Engineer: This site on a dioxygenase mixes greasy side chains with histidines and charged groups, so a nanobody must cover hydrocarbon without stranding polar atoms.

The target is MRPIFHLSFPVTNMETAIHFYVSHLGAEVGRQAETFTDILLFGAQITLQNDSGNVTAPMPRSRHFGATIAWDHWERLAHAFKDEAFVVEPAKVSYQGQPIEQGKFMLRDPSSNFIEIKAYRSPSDVLGALADQ

The starting nanobody is QVQLQESGGGLVQAGGSLRLSCAASGTIISINNMGWYRQAPGKERELVAGILTGRLRTYADSVKGRFTISRDNAKNTVYLQMNSLKPEDTAVYYCAVYERPDEETLLPITYWGQGTQVTVSS

In silico complex, binder last:
């Protein structure tokens, strides 16, 4: 089995967190226990921790997770999400015309965790072998 | 296209009840993932209640025990029964449906209704 990325973080309310990740990000619910819920998201296992006392708020924007996706998919999502309240950094394209040209937007979940959705115009130039996956 | 029509809002005294309805029409969609949100003046829109995967019900802490979400698949309609209403429940209430419009769409897209006003007087 190839390594599967795993991430864990606290949430303020498990039900609203599950709702956010399933409804807006298409997560699948995995194991559920009194203290946590696993979700499958972006090909990774993410554990939502029922641990509201350890939620970081405000969260620094440099602490985020997310996914890099194909450019055409990024554009469709950027358009679809443009007016949603959970978008905290609007879609922006940077470095136009350069090999590192990128698009990104950032979401905030109900517990102040940040999710960045990103795309590169030329994925091979930035991601190397990861672009082939 | 998906169209959402909310109804059932209005003015009610504290302690009263209202039942909101959200009817989905247009392109046939699964109503497996739906929710009710509210937005009071000067505040962010917040989740009130949801149904995920057709059966998992989720509630905000502020409404748990007072509000009940339900659905009627034959009518493509979701309901929000609101009991023991408080002035703090005053807001515009929005229905939402989450669906991928096609196989190539990576994430669900949210379809919003136009909202219905609920006003709870003391």
């Amino acid at each position: 089995m190839r390594p599967i990325f795993h991430l864990s973080f606290p949430v303020t309310n498990m039900e609203t967190a599950i709702h956010f990740y399933v409804s807006h990000l298409g997560a699948e619910v995995g194991r559920q226990a009194e203290t946590f819920t696993d979700i499958l998201l972006f090909g990774a296992q993410i554990t939502l921790q029922n641990d509201s006392g350890n939620v970081t708020a405000p969260m620094p924007r440099s602490r985020h997770f997310g996914a890099t996706i194909a450019w055409d998919h990024w554009e469709r999502l950027a358009h679809a999400f443009k007016d949603e309240a959970f978008v905290v950094e609007p879609a922006k394209v940077s470095y136009q015309g350069q090999p590192i040209e990128q698009g990104k937007f950032m979401l905030r979940d109900p517990s102040s965790n940040f999710i960045e959705i990103k795309a590169y115009r030329s994925p091979s130039d930035v991601l190397g072998a990861l672009a082939d996956q | 296209q998906v169209q959402l029509q909310e109804s059932g809002g209005g003015l009610v005294q504290a302690g009263g009840s209202l039942r909101l309805s959200c009817a989905a029409s247009g392109t046939i969609i699964s109503i497996n993932n739906m929710g009710w949100y509210r937005q009071a003046p000067g505040k962010e829109r917040e989740l009130v209640a949801g149904i995920l995967t057709g059966r998992l019900r989720t509630y905000a802490d502020s409404v748990k025990g007072r509000f009940t979400i339900s659905r009627d698949n034959a009518k493509n309609t979701v309901y929000l029964q609101m009991n023991s209403l408080k002035p703090e429940d005053t807001a515009v209430y929005y229905c939402a449906v989450y669906e991928r419009p096609d196989e190539e769409t990576l994430l669900p897209i949210t379809y919003w209704g136009q909202g219905t006003q609920v006003t709870v007087s003391s």

Analyst: Every structure and binding outcome here comes from computation, not measurement. Numbering runs sequentially along each chain, with no antibody scheme. Mutations are always in the binder, and each step is compared with the baseline, the best design so far.

Engineer: First is T105->S/P108->R in CDR3. T105 has no steady contact, while P108 rests on target S23, L25 and G26. What would you anticipate?

Analyst: A predicted improvement, so both enter the baseline. S105 grazes target H73 and L77. R108 hydrogen-bonds to the backbone of target V22 and pairs backbones with H24. Replacing proline frees a backbone NH, which may help, but neither mutation is isolated.

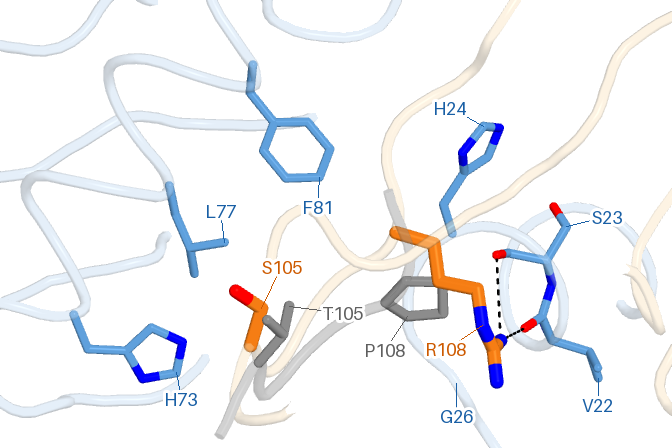
T105->S/P108->R near target V22, S23, H24 and H73, with old side chains gray, new ones orange and target residues blue. These views use one predicted model apiece and draw its polar contacts as dashes; the text counts only contacts that most of the models share.

Engineer: Say what R57->Y/D102->K does. R57 in CDR2 brushes target E15, and D102 in CDR3 forms a salt bridge with target R76.

Analyst: It greatly loosens the predicted interaction and is dropped. No reliable pose emerges. Lysine facing R76 could be repulsive, but the tyrosine may also be responsible.

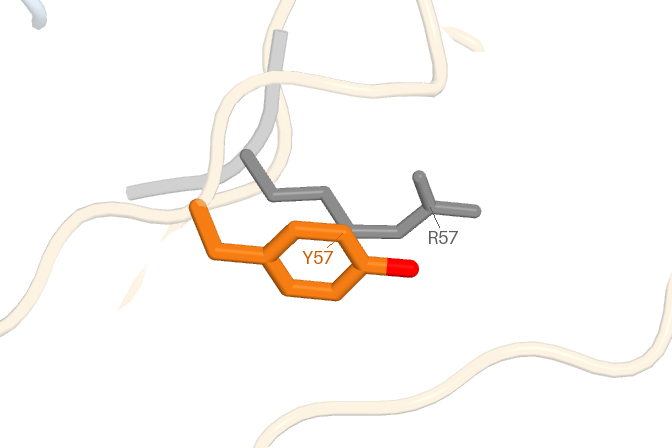
R57->Y, with no target residue near enough to draw.

Engineer: I109 in CDR3 lies against target A80 and F81. Is I109->R harmful or helpful?

Analyst: Neither, by prediction, so the baseline stands. Arginine still touches F81, and its hydrocarbon stem may substitute adequately for isoleucine.

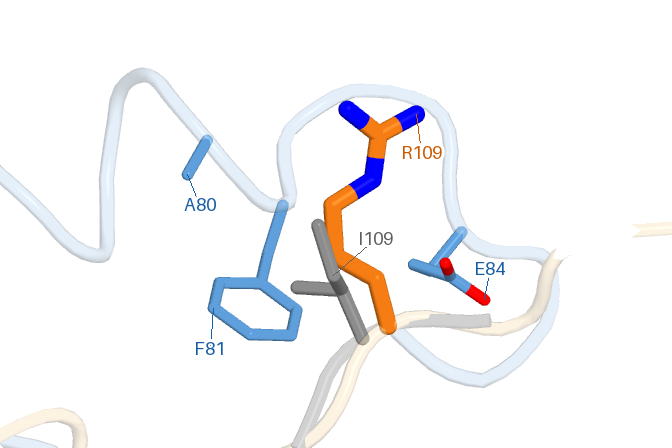
I109->R beside target A80, F81 and E84.

Engineer: L107 in CDR3 sits among target L25, L77, F81 and I117. Evaluate the effect of L107->F on affinity.

Analyst: Predicted affinity increases, and we keep it. Phenylalanine retains those partners and also reaches target F42. The larger ring probably fills this hydrophobic pocket more completely.

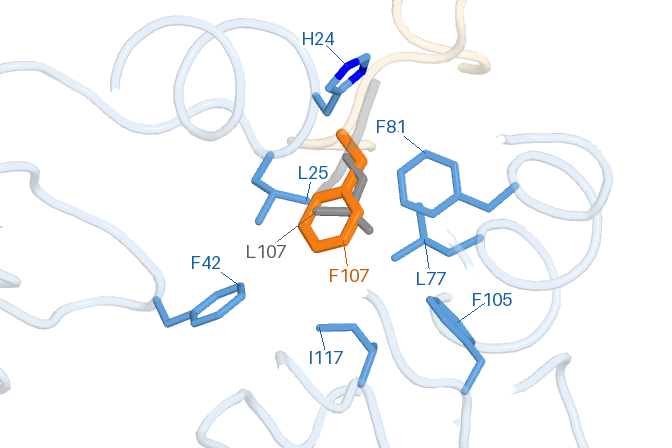
L107->F among target L25, F42, L77, F81 and I117.

Engineer: P101 in CDR3 touches target A80. True or false: P101->L changes binding very little.

Analyst: False; modelled binding improves, and L101 joins the baseline. It lies against target R76 and L77, while binder S105 gains a hydrogen bond to target H73. Leucine's reach likely covers more helix and may help the loop settle.

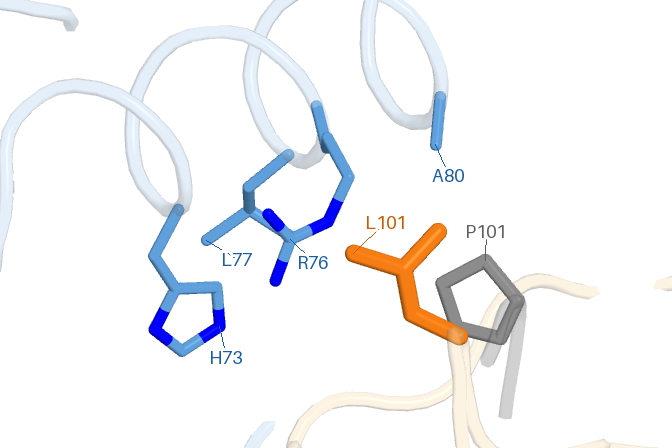
P101->L beside target H73, R76, L77 and A80.

Engineer: Y98 in CDR3 hydrogen-bonds to target H19 and packs against H19, S23 and H24. What do you expect from Y98->H?

Analyst: A predicted decline, so tyrosine stays. Histidine keeps only S23, and binder R108 and T110 each lose a hydrogen bond. In this baseline, the shorter ring seems unable to span the same surface.

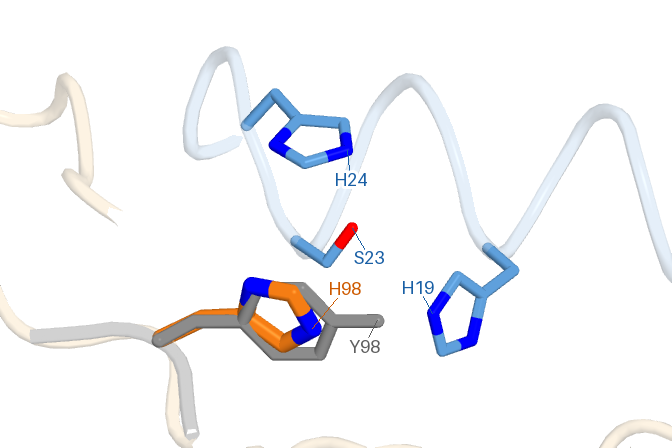
Y98->H near target H19, S23 and H24.

Engineer: What does T58->H/I109->F do? T58 in CDR2 touches target E15 and H19, hydrogen-bonding to the latter. I109 still meets target A80 and F81.

Analyst: The computed interaction loosens sharply, and both are discarded. There is no trustworthy pose to inspect. Either ring might crowd its surroundings, but this step cannot say which.

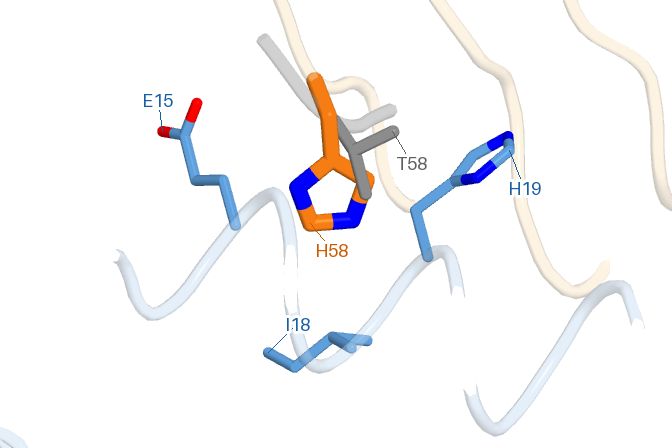
T58->H near target E15, I18 and H19.

Engineer: M34 in CDR1 only grazes target H19. Does M34->V help or harm?

Analyst: Neither, the prediction suggests, and methionine remains. Valine's contact is equally faint, so this position probably contributes little directly.

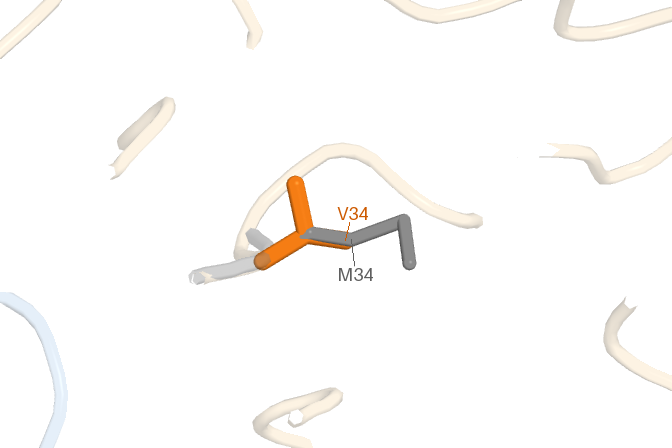
M34->V, with no target residue within drawing range.

Engineer: L106 in CDR3 lightly touches target H24, L25 and G26. How does L106->P affect affinity?

Analyst: There is no discernible predicted effect, so it is not adopted. Proline makes a backbone hydrogen bond with target G26, but binder S105 loses its bond to H73 and F107 loses some packing. These may cancel out.

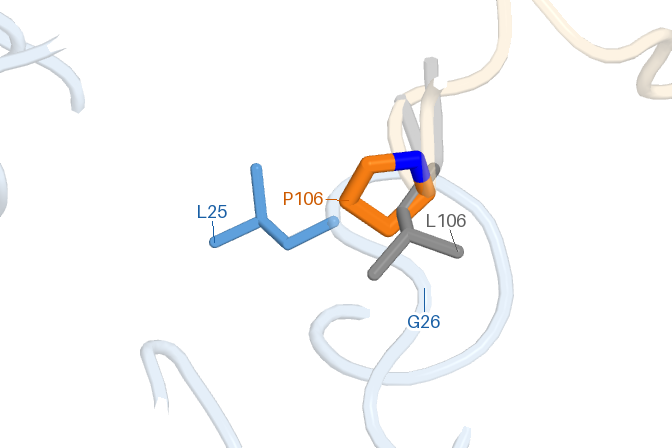
L106->P beside target L25 and G26.

Engineer: S105 both touches and hydrogen-bonds to target H73. True or false: going back with S105->T barely matters.

Analyst: False; predicted binding deteriorates, and serine stays. Threonine touches H73 without the hydrogen bond, and binder E104, though it bonds to H73, now approaches the like-charged target D72. The extra methyl may shift the loop unfavorably.

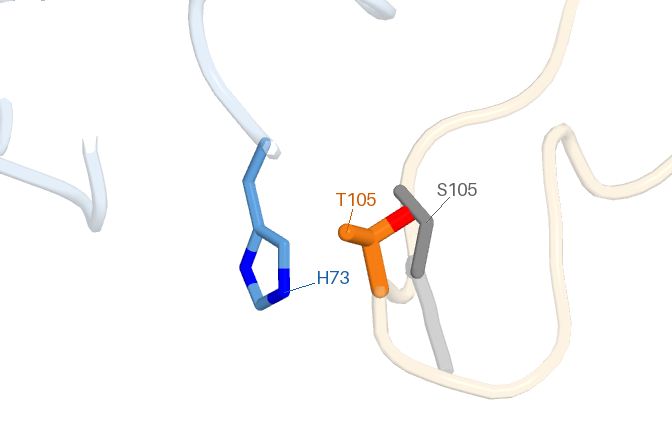
S105->T next to target H73.

Engineer: L101 covers target R76 and L77. What would you anticipate from L101->Y?

Analyst: Essentially no predicted change, so leucine remains. Tyrosine keeps both partners, adds target A80 and hydrogen-bonds to H73. Those additions do not explain the flat result, though leucine may already provide the useful coverage.

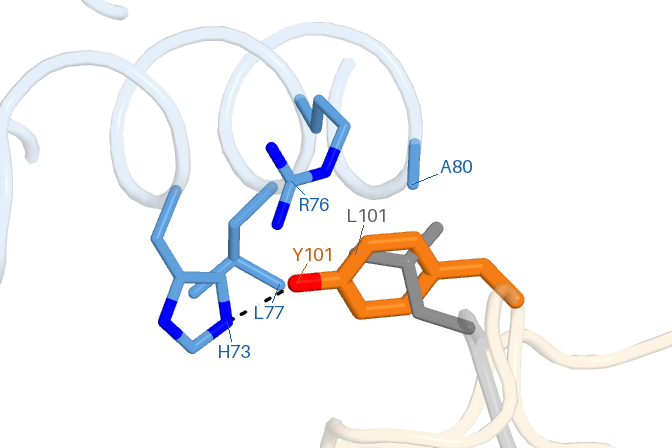
L101->Y near target H73, R76, L77 and A80.

Engineer: Say what T58->I does, given threonine's packing against target E15 and H19 and its hydrogen bond to H19.

Analyst: It loosens the modelled interaction severely and is rejected. Isoleucine preserves the packing but cannot hydrogen-bond through its side chain. That points to threonine's hydroxyl, and perhaps its small size, as important.

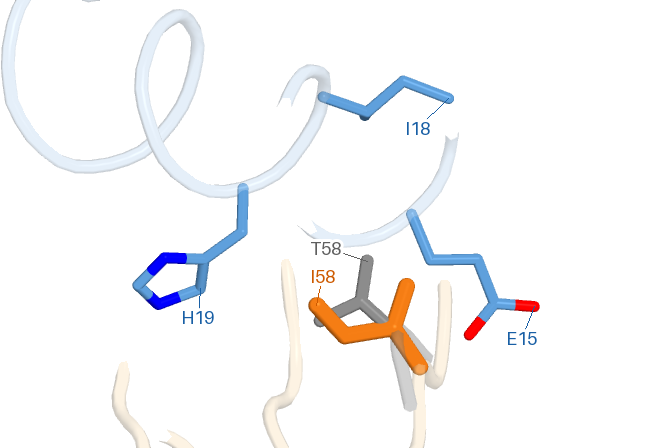
T58->I near target E15, I18 and H19.

Engineer: Is R55->D/I109->R harmful or helpful? R55 in CDR2 has no steady contact, and I109 lies on target A80 and F81.

Analyst: Helpful, by prediction, and both are carried forward. D55 has no steady partner either, R109 touches target A80, and binder L106 gains a backbone bond with target G26. I109->R alone was neutral on an earlier baseline, which hints at D55 or the combination, but the contacts offer no clear cause.

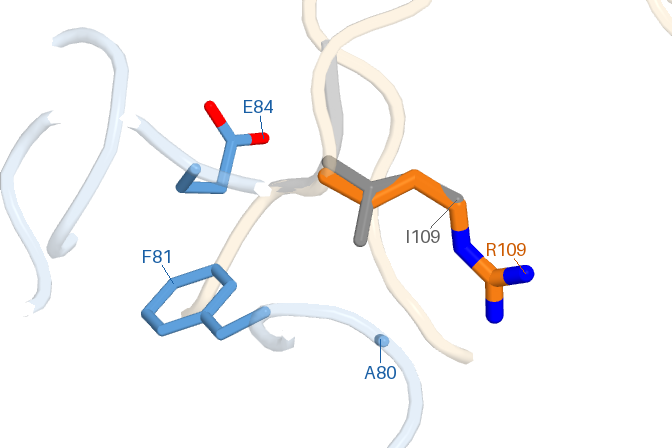
I109->R near target A80, F81 and E84.

Engineer: Evaluate Y98->H/D102->S. Y98 still bonds to target H19 and touches S23 and H24, while D102 pairs with target R76.

Analyst: Computed affinity is about the same, and the baseline holds. H98 keeps only S23, and S102 has no steady contact. The contacts do not explain why losing tyrosine is tolerated here, so its value may depend on the other residues present.

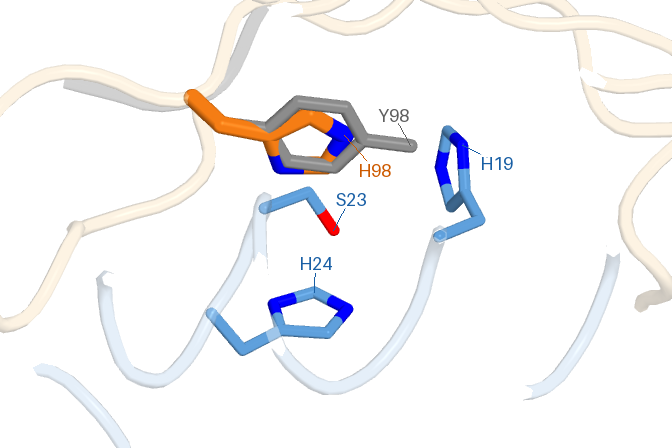
Y98->H beside target H19, S23 and H24.

Engineer: True or false: D102->S alone, replacing the salt-bridge partner of target R76, changes binding very little.

Analyst: True in the prediction, and aspartate stays. Serine merely brushes R76. The bridge appears dispensable, perhaps because water competes for both charges.

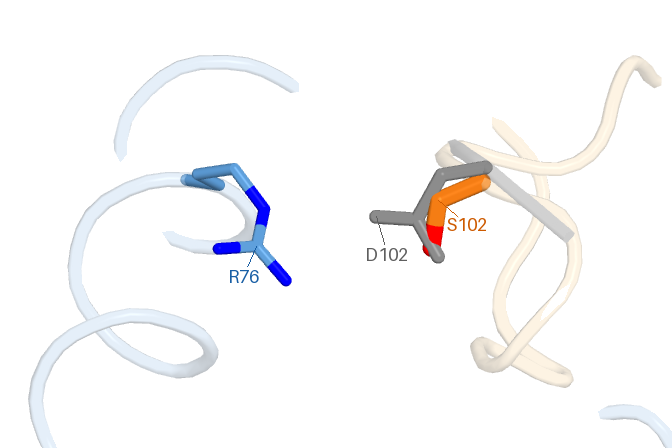
D102->S near target R76.

Engineer: What do you expect from Y98->L/L106->I? Y98 contacts target H19, S23 and H24, and L106 pairs backbones with target G26.

Analyst: A predicted decline, so neither is kept. L98 touches S23 and H24 but loses H19, while I106 trades the backbone bond for packing against target F42. Either lost hydrogen bond could contribute.

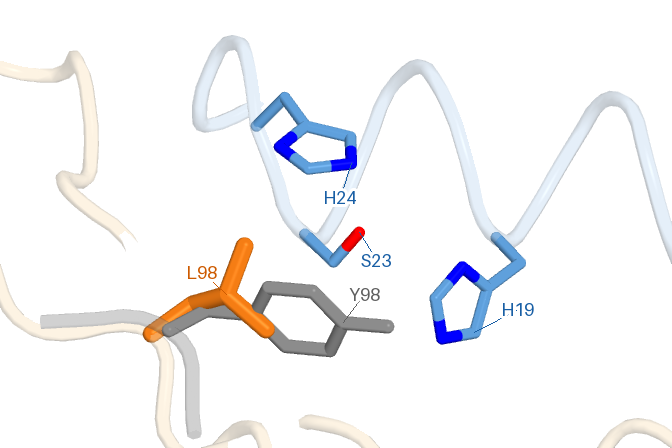
Y98->L near target H19, S23 and H24.

Engineer: Which design comes out best overall?

Analyst: The one carrying R55->D/P101->L/T105->S/L107->F/P108->R/I109->R. It is predicted to bind far better than the start, with a confidently modelled interface.

Its sequence is QVQLQESGGGLVQAGGSLRLSCAASGTIISINNMGWYRQAPGKERELVAGILTGDLRTYADSVKGRFTISRDNAKNTVYLQMNSLKPEDTAVYYCAVYERLDEESLFRRTYWGQGTQVTVSS

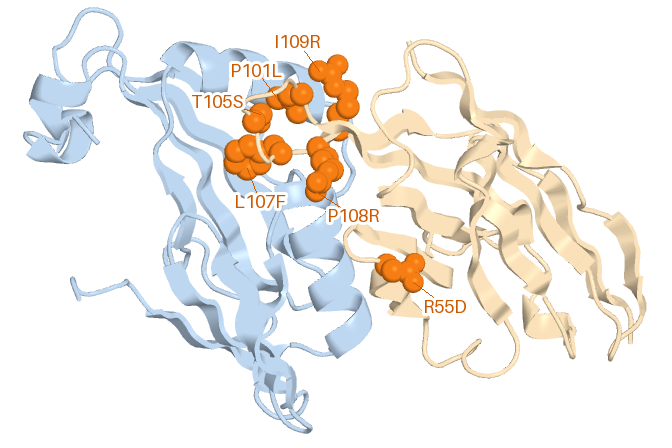
The final complex, with the target pale blue, the binder pale orange and side chains that differ from the start as orange spheres.

Engineer: What does this target want from a binder?

Analyst: The predictions favor hydrophobic bulk on the greasy patch: phenylalanine at binder 107 against target L25, F42, L77, F81 and I117, and leucine or tyrosine at 101 over target R76 and L77.

Nearby, they favor small hydrogen-bonding side chains, with binder T58 meeting target H19 and S105 meeting H73. Tyrosine is the safest choice at binder 98, also facing H19. Binder R108 bonds to the target backbone at V22 and H24, though its own contribution is never isolated. Binder 34, 106 and 109 accept some substitutions, and 102 can give up its charge.

The predictions argue against isoleucine at 58 and threonine at 105, and against the pairs R57->Y/D102->K, T58->H/I109->F and Y98->L/L106->I, in which the blame cannot be assigned to either mutation alone.